# Substitutions in a nanobody against a Triticinae GRF-type domain

The target is a GRF-type domain-containing protein from Triticinae, possibly represented here by a single domain. The binder is a 120-residue nanobody.

Target sequence: MSSSSIGSACSHGGAIRRRGAAARSPVPYREQPMEYEPAVFCGRCGRKAPRWISWSVANPGRRYYSCVEAQHGFIQWHDDPTSPFLRVLLGDLRDRVRS

Starting nanobody: QVQLQESGGGLVQAGGSLRLSCAASGSLSSNNLAGWYRQAPGKEREFVAGINFADMTAYADSVKGRFTISRDNDTVYLQMNSLKPEDTAVYYCAANDDPAYGFDGDMDYWGQGTQVTVSS

The two are predicted to dock like this:
């Protein structure tokens, strides 16, 4: 069946409001999710995938690529695993900002 | 330690609507995935709808056009319209906190479930 028309994550390029994970980030994104190069593409739909910053317990501060299409999901990590030291430090800072 | 609590289930006539809510107690990351699953008697649990870290959504084919997932910070909603008897099930809210997982993997956190019964 035809693909659904997805309202893209066109929150970059002069957009005032942050959306999604960028809006819920403990710190502002200095680079919008689509402003990186070279492009990484979703293998399921071929579109340029945004680059996000994880703030999970396991991977705080670690950048990754994940398609805007929810069913296509995670593609790959940009950064190596967050070091044990930084995992604790960034986790503590995240939690303090959110408290 | 995240705990999820569903509400909004109940008995409704076919063609009717219900709105489910899922409140999280505790701290989920900005990258969390959240979704709804359902399990009818004698059937395996199945994915219904999900919302990702970019607030983009995914739906099972059986509910597309009838159900809408949305999110407001700590609360995830499922608006269920044009309900059919086949939608009768226990609906579970689920979430995970690691972006390396999708909706087709195991979710880290699960609610207790809320019964939705659609009468003909």
């Amino acid at each position: 069946m035809s693909s659904s028309s997805i309202g893209s994550a066109c929150s970059h390029g002069g957009a005032i409001r942050r959306r999604g994970a960028a809006a819920r980030s403990p710190v502002p994104y200095r680079e919008q999710p689509m402003e990186y190069e070279p492009a990484v593409f979703c293998g399921r739909c071929g579109r340029k995938a945004p680059r996000w910053i994880s703030w999970s317990v396991a991977n705080p501060g670690r950048r990754y690529y994940s398609c805007v299409e929810a069913q296509h999901g995670f593609i790959q990590w940009h950064d190596d695993p967050t070091s044990p030291f930084l995992r604790v430090l960034l986790g503590d800072l995240r939690d303090r900002v959110r408290s | 330690q995240v705990q999820l609590q569903e509400s909004g289930g109940g008995l409704v006539q076919a063609g009717g609507s219900l709105r489910l809510s899922c409140a999280a107690s505790g701290s989920l990351s900005s990258n969390n995935l959240a979704g709804w699953y359902r399990q009818a008697p004698g059937k395996e649990r199945e994915f219904v709808a999900g919302i990702n870290f970019a607030d983009m959504t995914a739906y099972a084919d059986s509910v597309k056009g009838r159900f809408t997932i949305s999110r407001d910070n700590d609360t995830v909603y499922l608006q269920m319209n044009s309900l059919k008897p086949e939608d009768t099930a226990v609906y579970y809210c689920a979430a995970n906190d690691d972006p390396a997982y999708g909706f087709d993997g195991d979710m880290d956190y699960w609610g207790q479930g809320t019964q939705v019964t659609v009468s003909s």

The target site combines aromatic strand residues (Trp52, Tyr64, Trp77), loop stretches (Trp55 to Asn59, Cys67 to Phe74) and helical arginines (Arg24, Arg94, Arg98). Numbering runs sequentially along each chain, not by an antibody scheme.

All structures and binding effects here are computed estimates, untested by experiment. Each trial alters the current lead, initially the starting nanobody, which has no reliable placement on the target.

## Trial 1: Asn28, Pro53, Thr100

Is predicted binding preserved, improved or reduced by asparagine in place of Leu28, proline in place of Phe53 and threonine in place of Ala100?

Result: Reduced. These substitutions span all three binding loops, CDR1 to CDR3, but the nanobody remains unsettled, leaving no contacts to interpret.

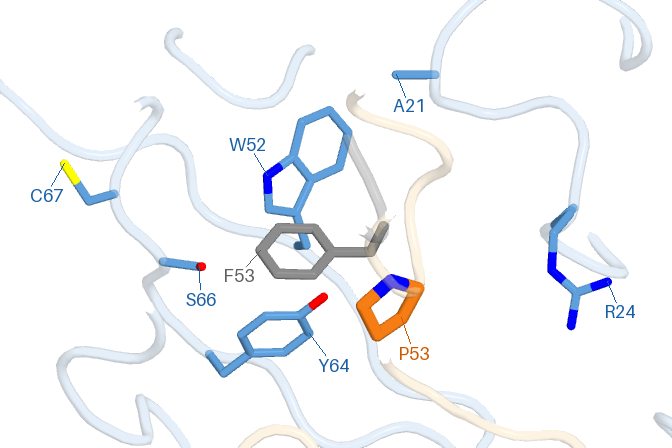
Proline in place of Phe53 near target Arg24, Trp52 and Tyr64, with the old side chain gray, the new one orange and target residues blue. In every panel, a dashed line is a polar contact in that particular model; the text goes by what most predictions agree on, which may be fewer bonds.

## Trial 2: Arg31, Pro52, Leu53

Do arginine in place of Asn31, proline in place of Asn52 and leucine in place of Phe53 improve modelled recognition?

Result: No, it worsens. CDR1 gains a positive charge and CDR2 loses an amide and an aromatic ring, but no dependable binding mode emerges.

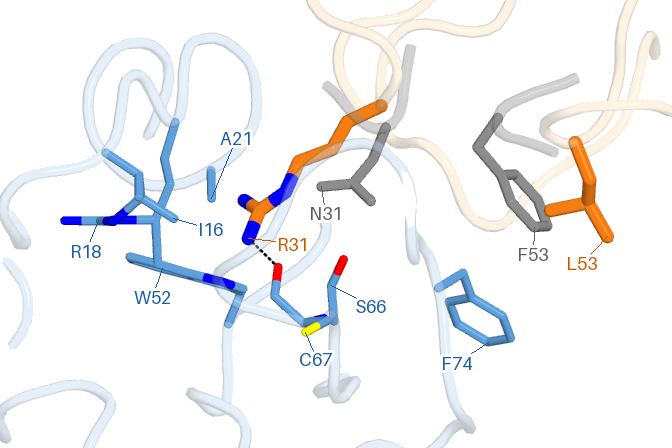
Arg31 and Leu53 near target Arg18, Trp52 and Phe74, with the old binder overlaid on the new pose.

## Trial 3: Lys99

Is computed complex formation favoured or disfavoured by lysine in place of Pro99?

Result: Disfavoured. A flexible, charged residue replaces a rigid ring in CDR3. Neither version docks convincingly, so the cause is unclear.

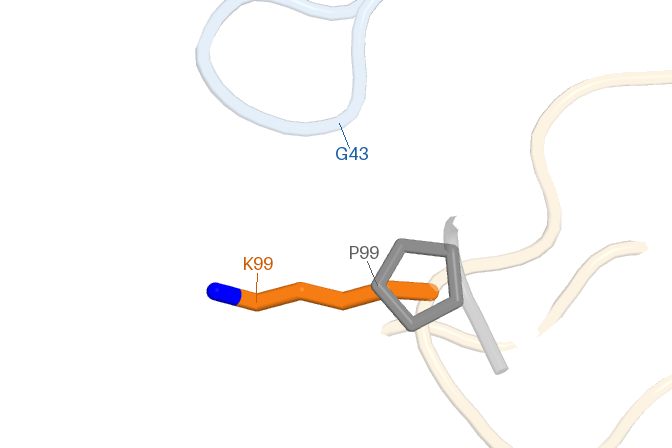
Lysine in place of Pro99 near target Gly43, with the old binder overlaid on the new pose.

## Trial 4: Glu32, Gln53, Gly100

Are glutamate in place of Asn32, glutamine in place of Phe53 and glycine in place of Ala100 a good idea for binding?

Result: No, predicted binding drops. Making CDR1 more acidic, CDR2 more polar and CDR3 more flexible leaves the placement unresolved.

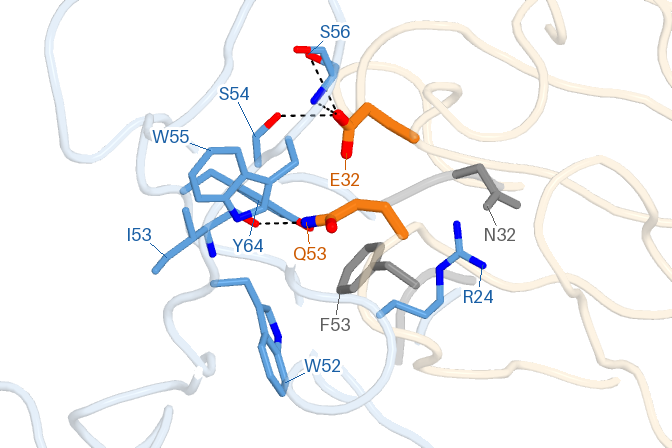
Gln53 and Glu32 near target Arg24, Trp52, Trp55 and Tyr64.

## Trial 5: Asn98

Would asparagine in place of Asp98 improve on the current lead?

Result: No, it is a predicted setback. CDR3 loses a negative charge with little change in shape, and no trustworthy contacts show why this matters.

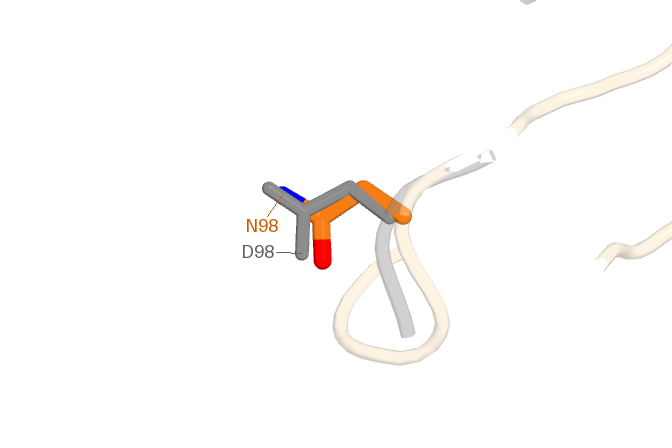
Asparagine in place of Asp98, with the old binder overlaid on the new pose and no target residue close enough to draw.

## Trial 6: Val52

Is expected binding preserved, improved or reduced by valine in place of Asn52?

Result: Reduced. Valine removes side-chain hydrogen bonding at this CDR2 position, though the uncertain docking cannot tie the loss to any partner.

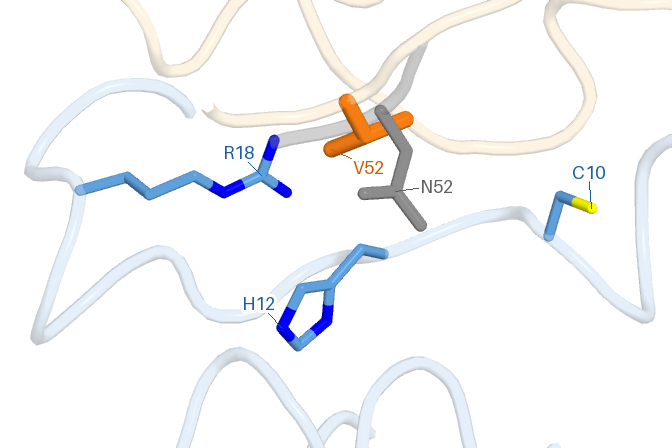
Valine in place of Asn52 near target Cys10, His12 and Arg18, with the old binder overlaid on the new pose.

## Trial 7: Ile28

Does isoleucine in place of Leu28 improve predicted recognition?

Result: No, it worsens. Only the branching of a hydrophobic CDR1 side chain changes, and no defined interface explains the decline. The starting nanobody remains the current lead.

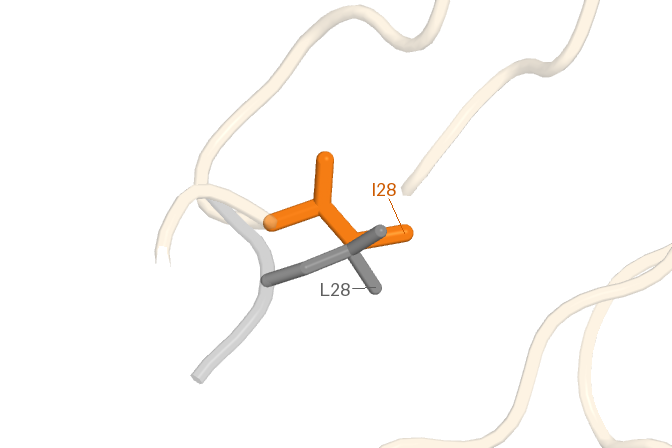
Isoleucine in place of Leu28, with the old binder overlaid on the new pose and no target residue close enough to draw.

## Trial 8: Asp30, Asp31, Pro53, Thr100

Is modelled complex formation favoured or disfavoured by aspartate in place of both Ser30 and Asn31, proline in place of Phe53 and threonine in place of Ala100?

Result: Strongly favoured, and this becomes the current lead. A defined interface appears. In CDR1, Asp30 forms a salt bridge with target Arg98 and hydrogen bonds with target Arg24 and Ser25, while Asp31 hydrogen-bonds to target Ser54 and rests against target Tyr64. The backbone of CDR2 Pro53 bonds to target Ala21 and Arg24. CDR3 Thr100 lies against target Phe74 and Trp77.

Acidic residues plausibly suit this arginine-rich surface. Pro53 and Thr100 were not enough alongside Asn28 in trial 1, suggesting that the aspartates contribute, but no substitution is isolated.

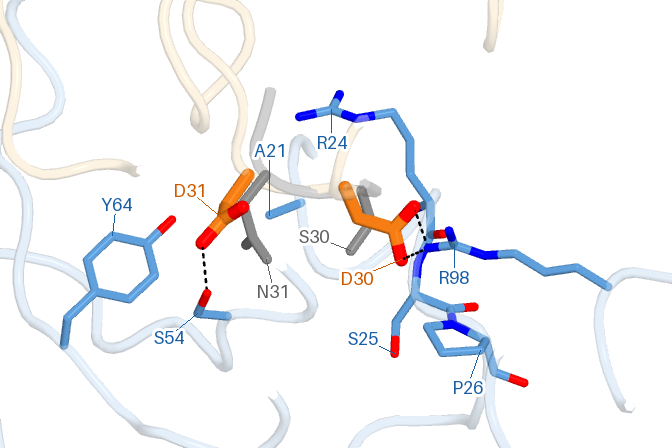
Asp30 and Asp31 near target Arg24, Ser25, Ser54, Tyr64 and Arg98.

## Trial 9: Ile28, Lys56, Pro57, Ser58

Are isoleucine in place of Leu28, lysine in place of Met56, proline in place of Thr57 and serine in place of Ala58 a good idea?

Result: No, predicted binding drops sharply and the defined placement disappears. In the lead, Leu28 grazes target Arg98, while CDR2 residues Met56, Thr57 and Ala58 meet target Val68, Ala70 and Gln71, respectively. Charged lysine may suit the hydrophobic valine poorly, though any of the substitutions could contribute.

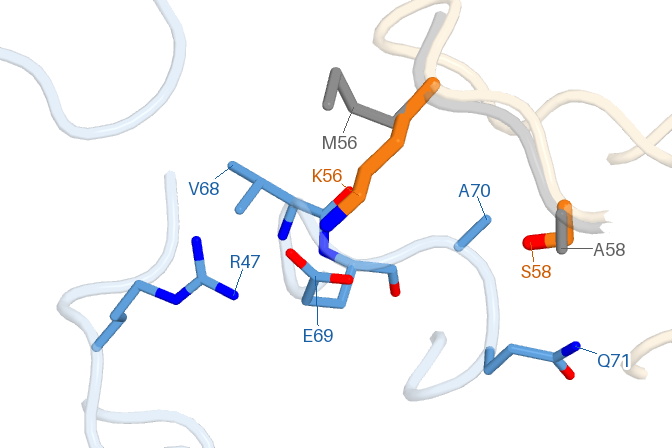
Lys56 and Ser58 near target Val68, Ala70 and Gln71, with the variant overlaid on the earlier pose.

## Trial 10: Met34, Pro57, Ser58

Would methionine in place of Ala34, proline in place of Thr57 and serine in place of Ala58 improve on the current lead?

Result: No, it is a large predicted setback, again without reliable docking. Binder Ala34 has no consistent target contact, so a bulkier residue might disturb the nanobody's own packing. The CDR2 substitutions beside target Ala70 and Gln71 cannot be judged separately here.

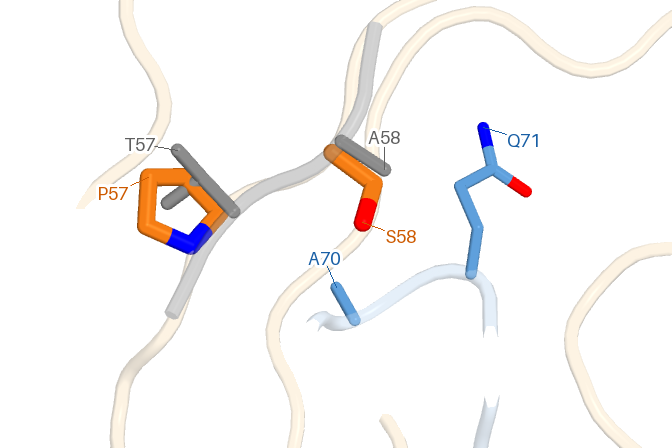
Pro57 and Ser58 near target Ala70 and Gln71, with the variant overlaid on the earlier pose.

## Trial 11: Asn28

Is computed binding preserved, improved or reduced by asparagine in place of Leu28?

Result: Reduced. Leucine only brushes target Arg98, whereas Asn28 lies against target Arg94 and makes backbone hydrogen bonds to both arginines. These contacts do not explain the decline: a busier interface need not be a better one.

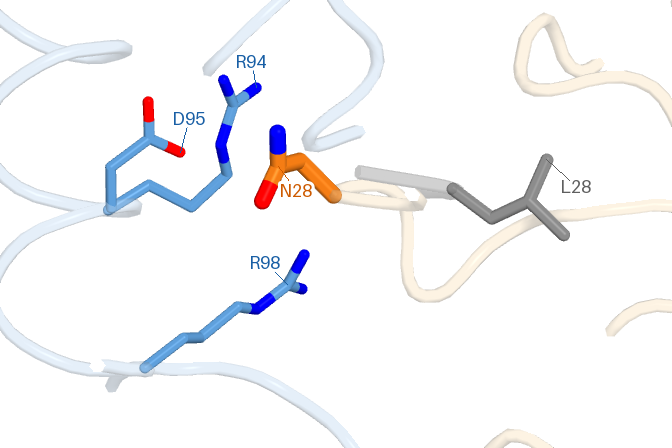
Asparagine in place of Leu28 near target Arg94, Asp95 and Arg98.

## Trial 12: Thr29, Asn30, Leu54, Thr99

Do threonine in place of Ser29, asparagine in place of Asp30, leucine in place of Ala54 and threonine in place of Pro99 improve modelled recognition?

Result: No, it worsens greatly, and the placement becomes uncertain. All four positions touch the target in the lead. Ser29 meets target Ser56, and Asp30 supplies a charge for target Arg98 that asparagine lacks. Ala54 fits against target Trp52 and Val68, where leucine may be too large. Pro99 rests on target Tyr64 and Trp77, natural partners for its ring. The individual costs are unknown.

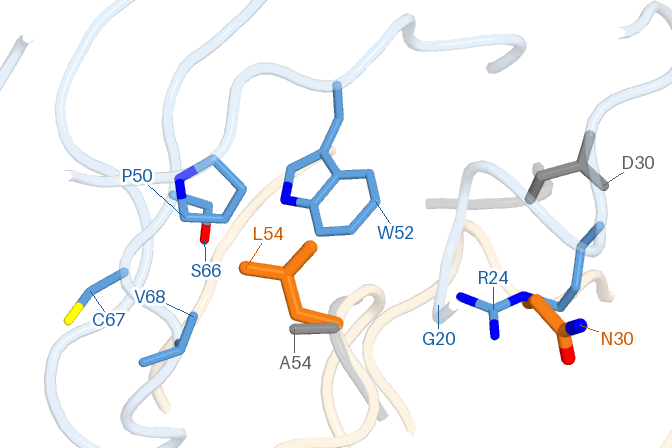
Asn30 and Leu54 near target Arg24, Trp52 and Val68, with the variant overlaid on the earlier pose.

## Trial 13: Asn28, Ser58, Gly101

Is predicted complex formation favoured or disfavoured by asparagine in place of Leu28, serine in place of Ala58 and glycine in place of Tyr101?

Result: Favoured, and all three are carried forward. Ser58 keeps alanine's contact with target Gln71 and adds a hydrogen bond, a sensible use of a small hydroxyl group. Asn28 has no lasting target contact, nor does CDR3 position 101 before or after.

Elsewhere, Pro53 gains contact with target Trp52, and the binder's framework Arg71 with target Arg24. Binder Ser29, Asp30 and Asp31 lose contacts with target Ser56, Ser25 and Ser54, respectively. Since Asn28 alone was unfavourable, the gain probably involves Ser58, Gly101 or the combination.

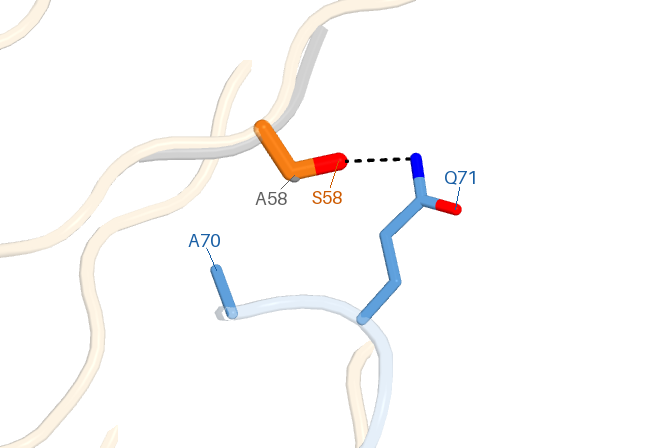
Serine in place of Ala58 near target Ala70 and Gln71.

## Trial 14: Asn26, Ser52, Gln56

Are asparagine in place of Gly26, serine in place of Asn52 and glutamine in place of Met56 a good idea?

Result: No, expected binding falls steeply and the nanobody shifts. Asn52 hydrogen-bonds to the backbone of target Cys67 and Val68, whereas the shorter serine merely skims target Arg24. Gln56 retains methionine's contact with target Val68 and bonds to the target Cys67 backbone, but Pro53 loses its hold on target Ala21 and Trp52. CDR1 position 26 makes no steady contact either way. Losing the Asn52 anchor is a plausible, unisolated cause.

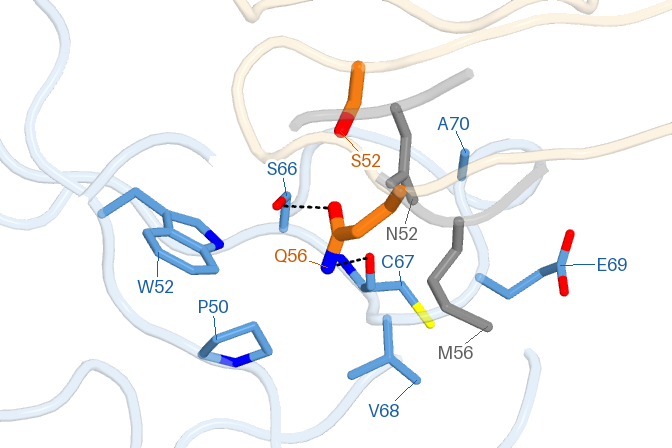
Gln56 and Ser52 near target Trp52, Cys67, Val68 and Ala70.

## Trial 15: Ile100

Would isoleucine in place of Thr100 improve on the current lead?

Result: No, it is a large predicted setback. Both residues lie against target Phe74 and Trp77, so the contacts do not explain it. Threonine's smaller size or its hydroxyl may matter, even beside aromatic rings.

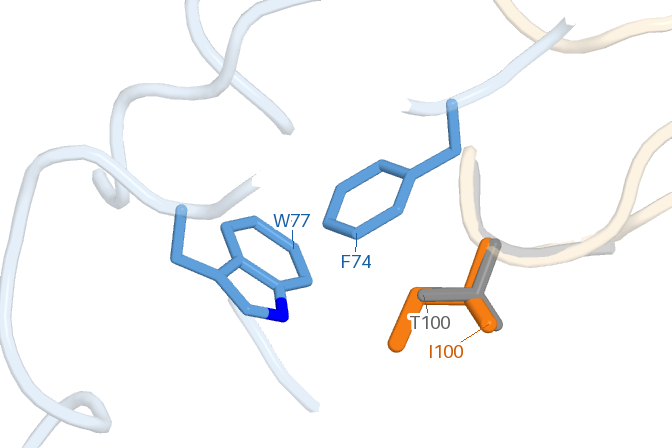
Isoleucine in place of Thr100 near target Phe74 and Trp77.

## Trial 16: Pro57

Is modelled binding preserved, improved or reduced by proline in place of Thr57?

Result: Improved, giving a new current lead. Either residue only grazes target Ala70, so the benefit may come from stiffening CDR2. Pro57 and Ser58 now coexist successfully, suggesting that the losses in trials 9 and 10 arose from their companion substitutions or the earlier background.

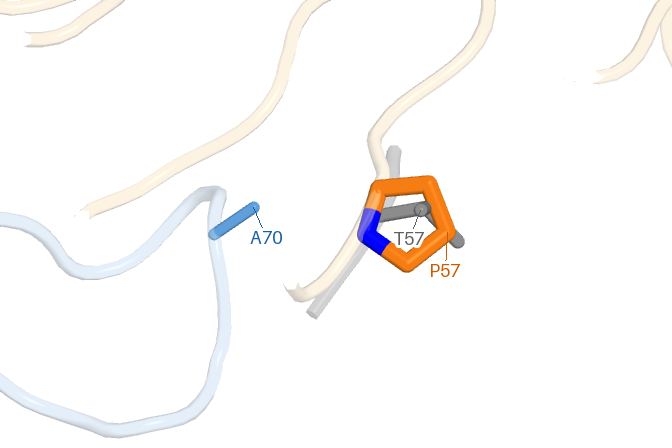
Proline in place of Thr57 near target Ala70.

## Trial 17: Ser30, Asn31, Gly55, Ala100

Do serine in place of Asp30, asparagine in place of Asp31, glycine in place of Asp55 and alanine in place of Thr100 improve predicted recognition?

Result: No, it worsens greatly, and the nanobody binds differently in the model. In the current lead, Asp30 contacts target Trp55 and Ser56, hydrogen-bonding to the former's backbone, and CDR2 Asp55 forms a salt bridge with target Arg24. Neither replacement keeps a steady contact. Position 31 touches the target only lightly either way, while Ala100 still meets target Phe74 and Trp77 and adds target Tyr64. Removing three negative charges may unseat the nanobody from this basic site, although Ala100 could also contribute.

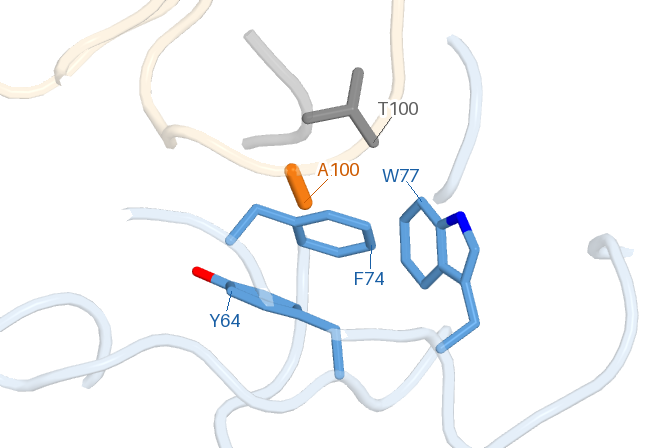
Alanine in place of Thr100 near target Tyr64, Phe74 and Trp77.

## What this target wants from a binder

The best design comes from trial 16, with a confidently modelled interface and far better predicted binding than the start. It carries Asn28, Asp30, Asp31, Pro53, Pro57, Ser58, Thr100 and Gly101.

Final nanobody: QVQLQESGGGLVQAGGSLRLSCAASGSNSDDNLAGWYRQAPGKEREFVAGINPADMPSYADSVKGRFTISRDNDTVYLQMNSLKPEDTAVYYCAANDDPTGGFDGDMDYWGQGTQVTVSS

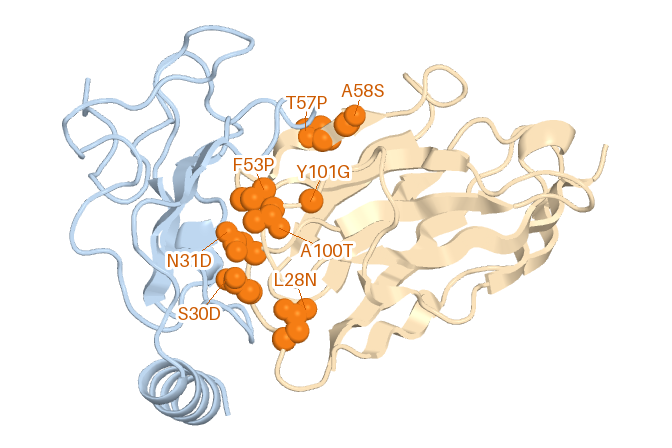
The final complex, with the target pale blue, the binder pale orange and side chains that differ from the start as orange spheres.

The predictions favor acidic and hydrogen-bonding groups along the site's polar features. Binder Asp55 pairs with target Arg24, perhaps offsetting the like charge of binder Arg71 nearby. Asp30 bonds to the target Trp55 backbone, and the Ser29 backbone to target Arg98. In CDR3, Asp97 bonds to the target Val57 backbone, and Asp98 to target Ser56 and Asn59.

In CDR2, they favor the Asn52 amide against the backbone of target Cys67 and Val68, hydrophobic Met56 on target Val68, rigid Pro57, and the Ser58 hydroxyl at target Gln71. The aromatic surface appears to suit compact residues: Pro53 and Ala54 at target Trp52, and Pro99 and Thr100 at target Phe74 and Trp77, with Pro53 and Pro99 also reaching target Tyr64.

The clearest predicted substitution to avoid is isoleucine at binder position 100. Evidence from combined substitutions also cautions against removing the aspartates, shortening Asn52, enlarging Ala34 or Ala54, and replacing Met56 or Pro99 with polar residues.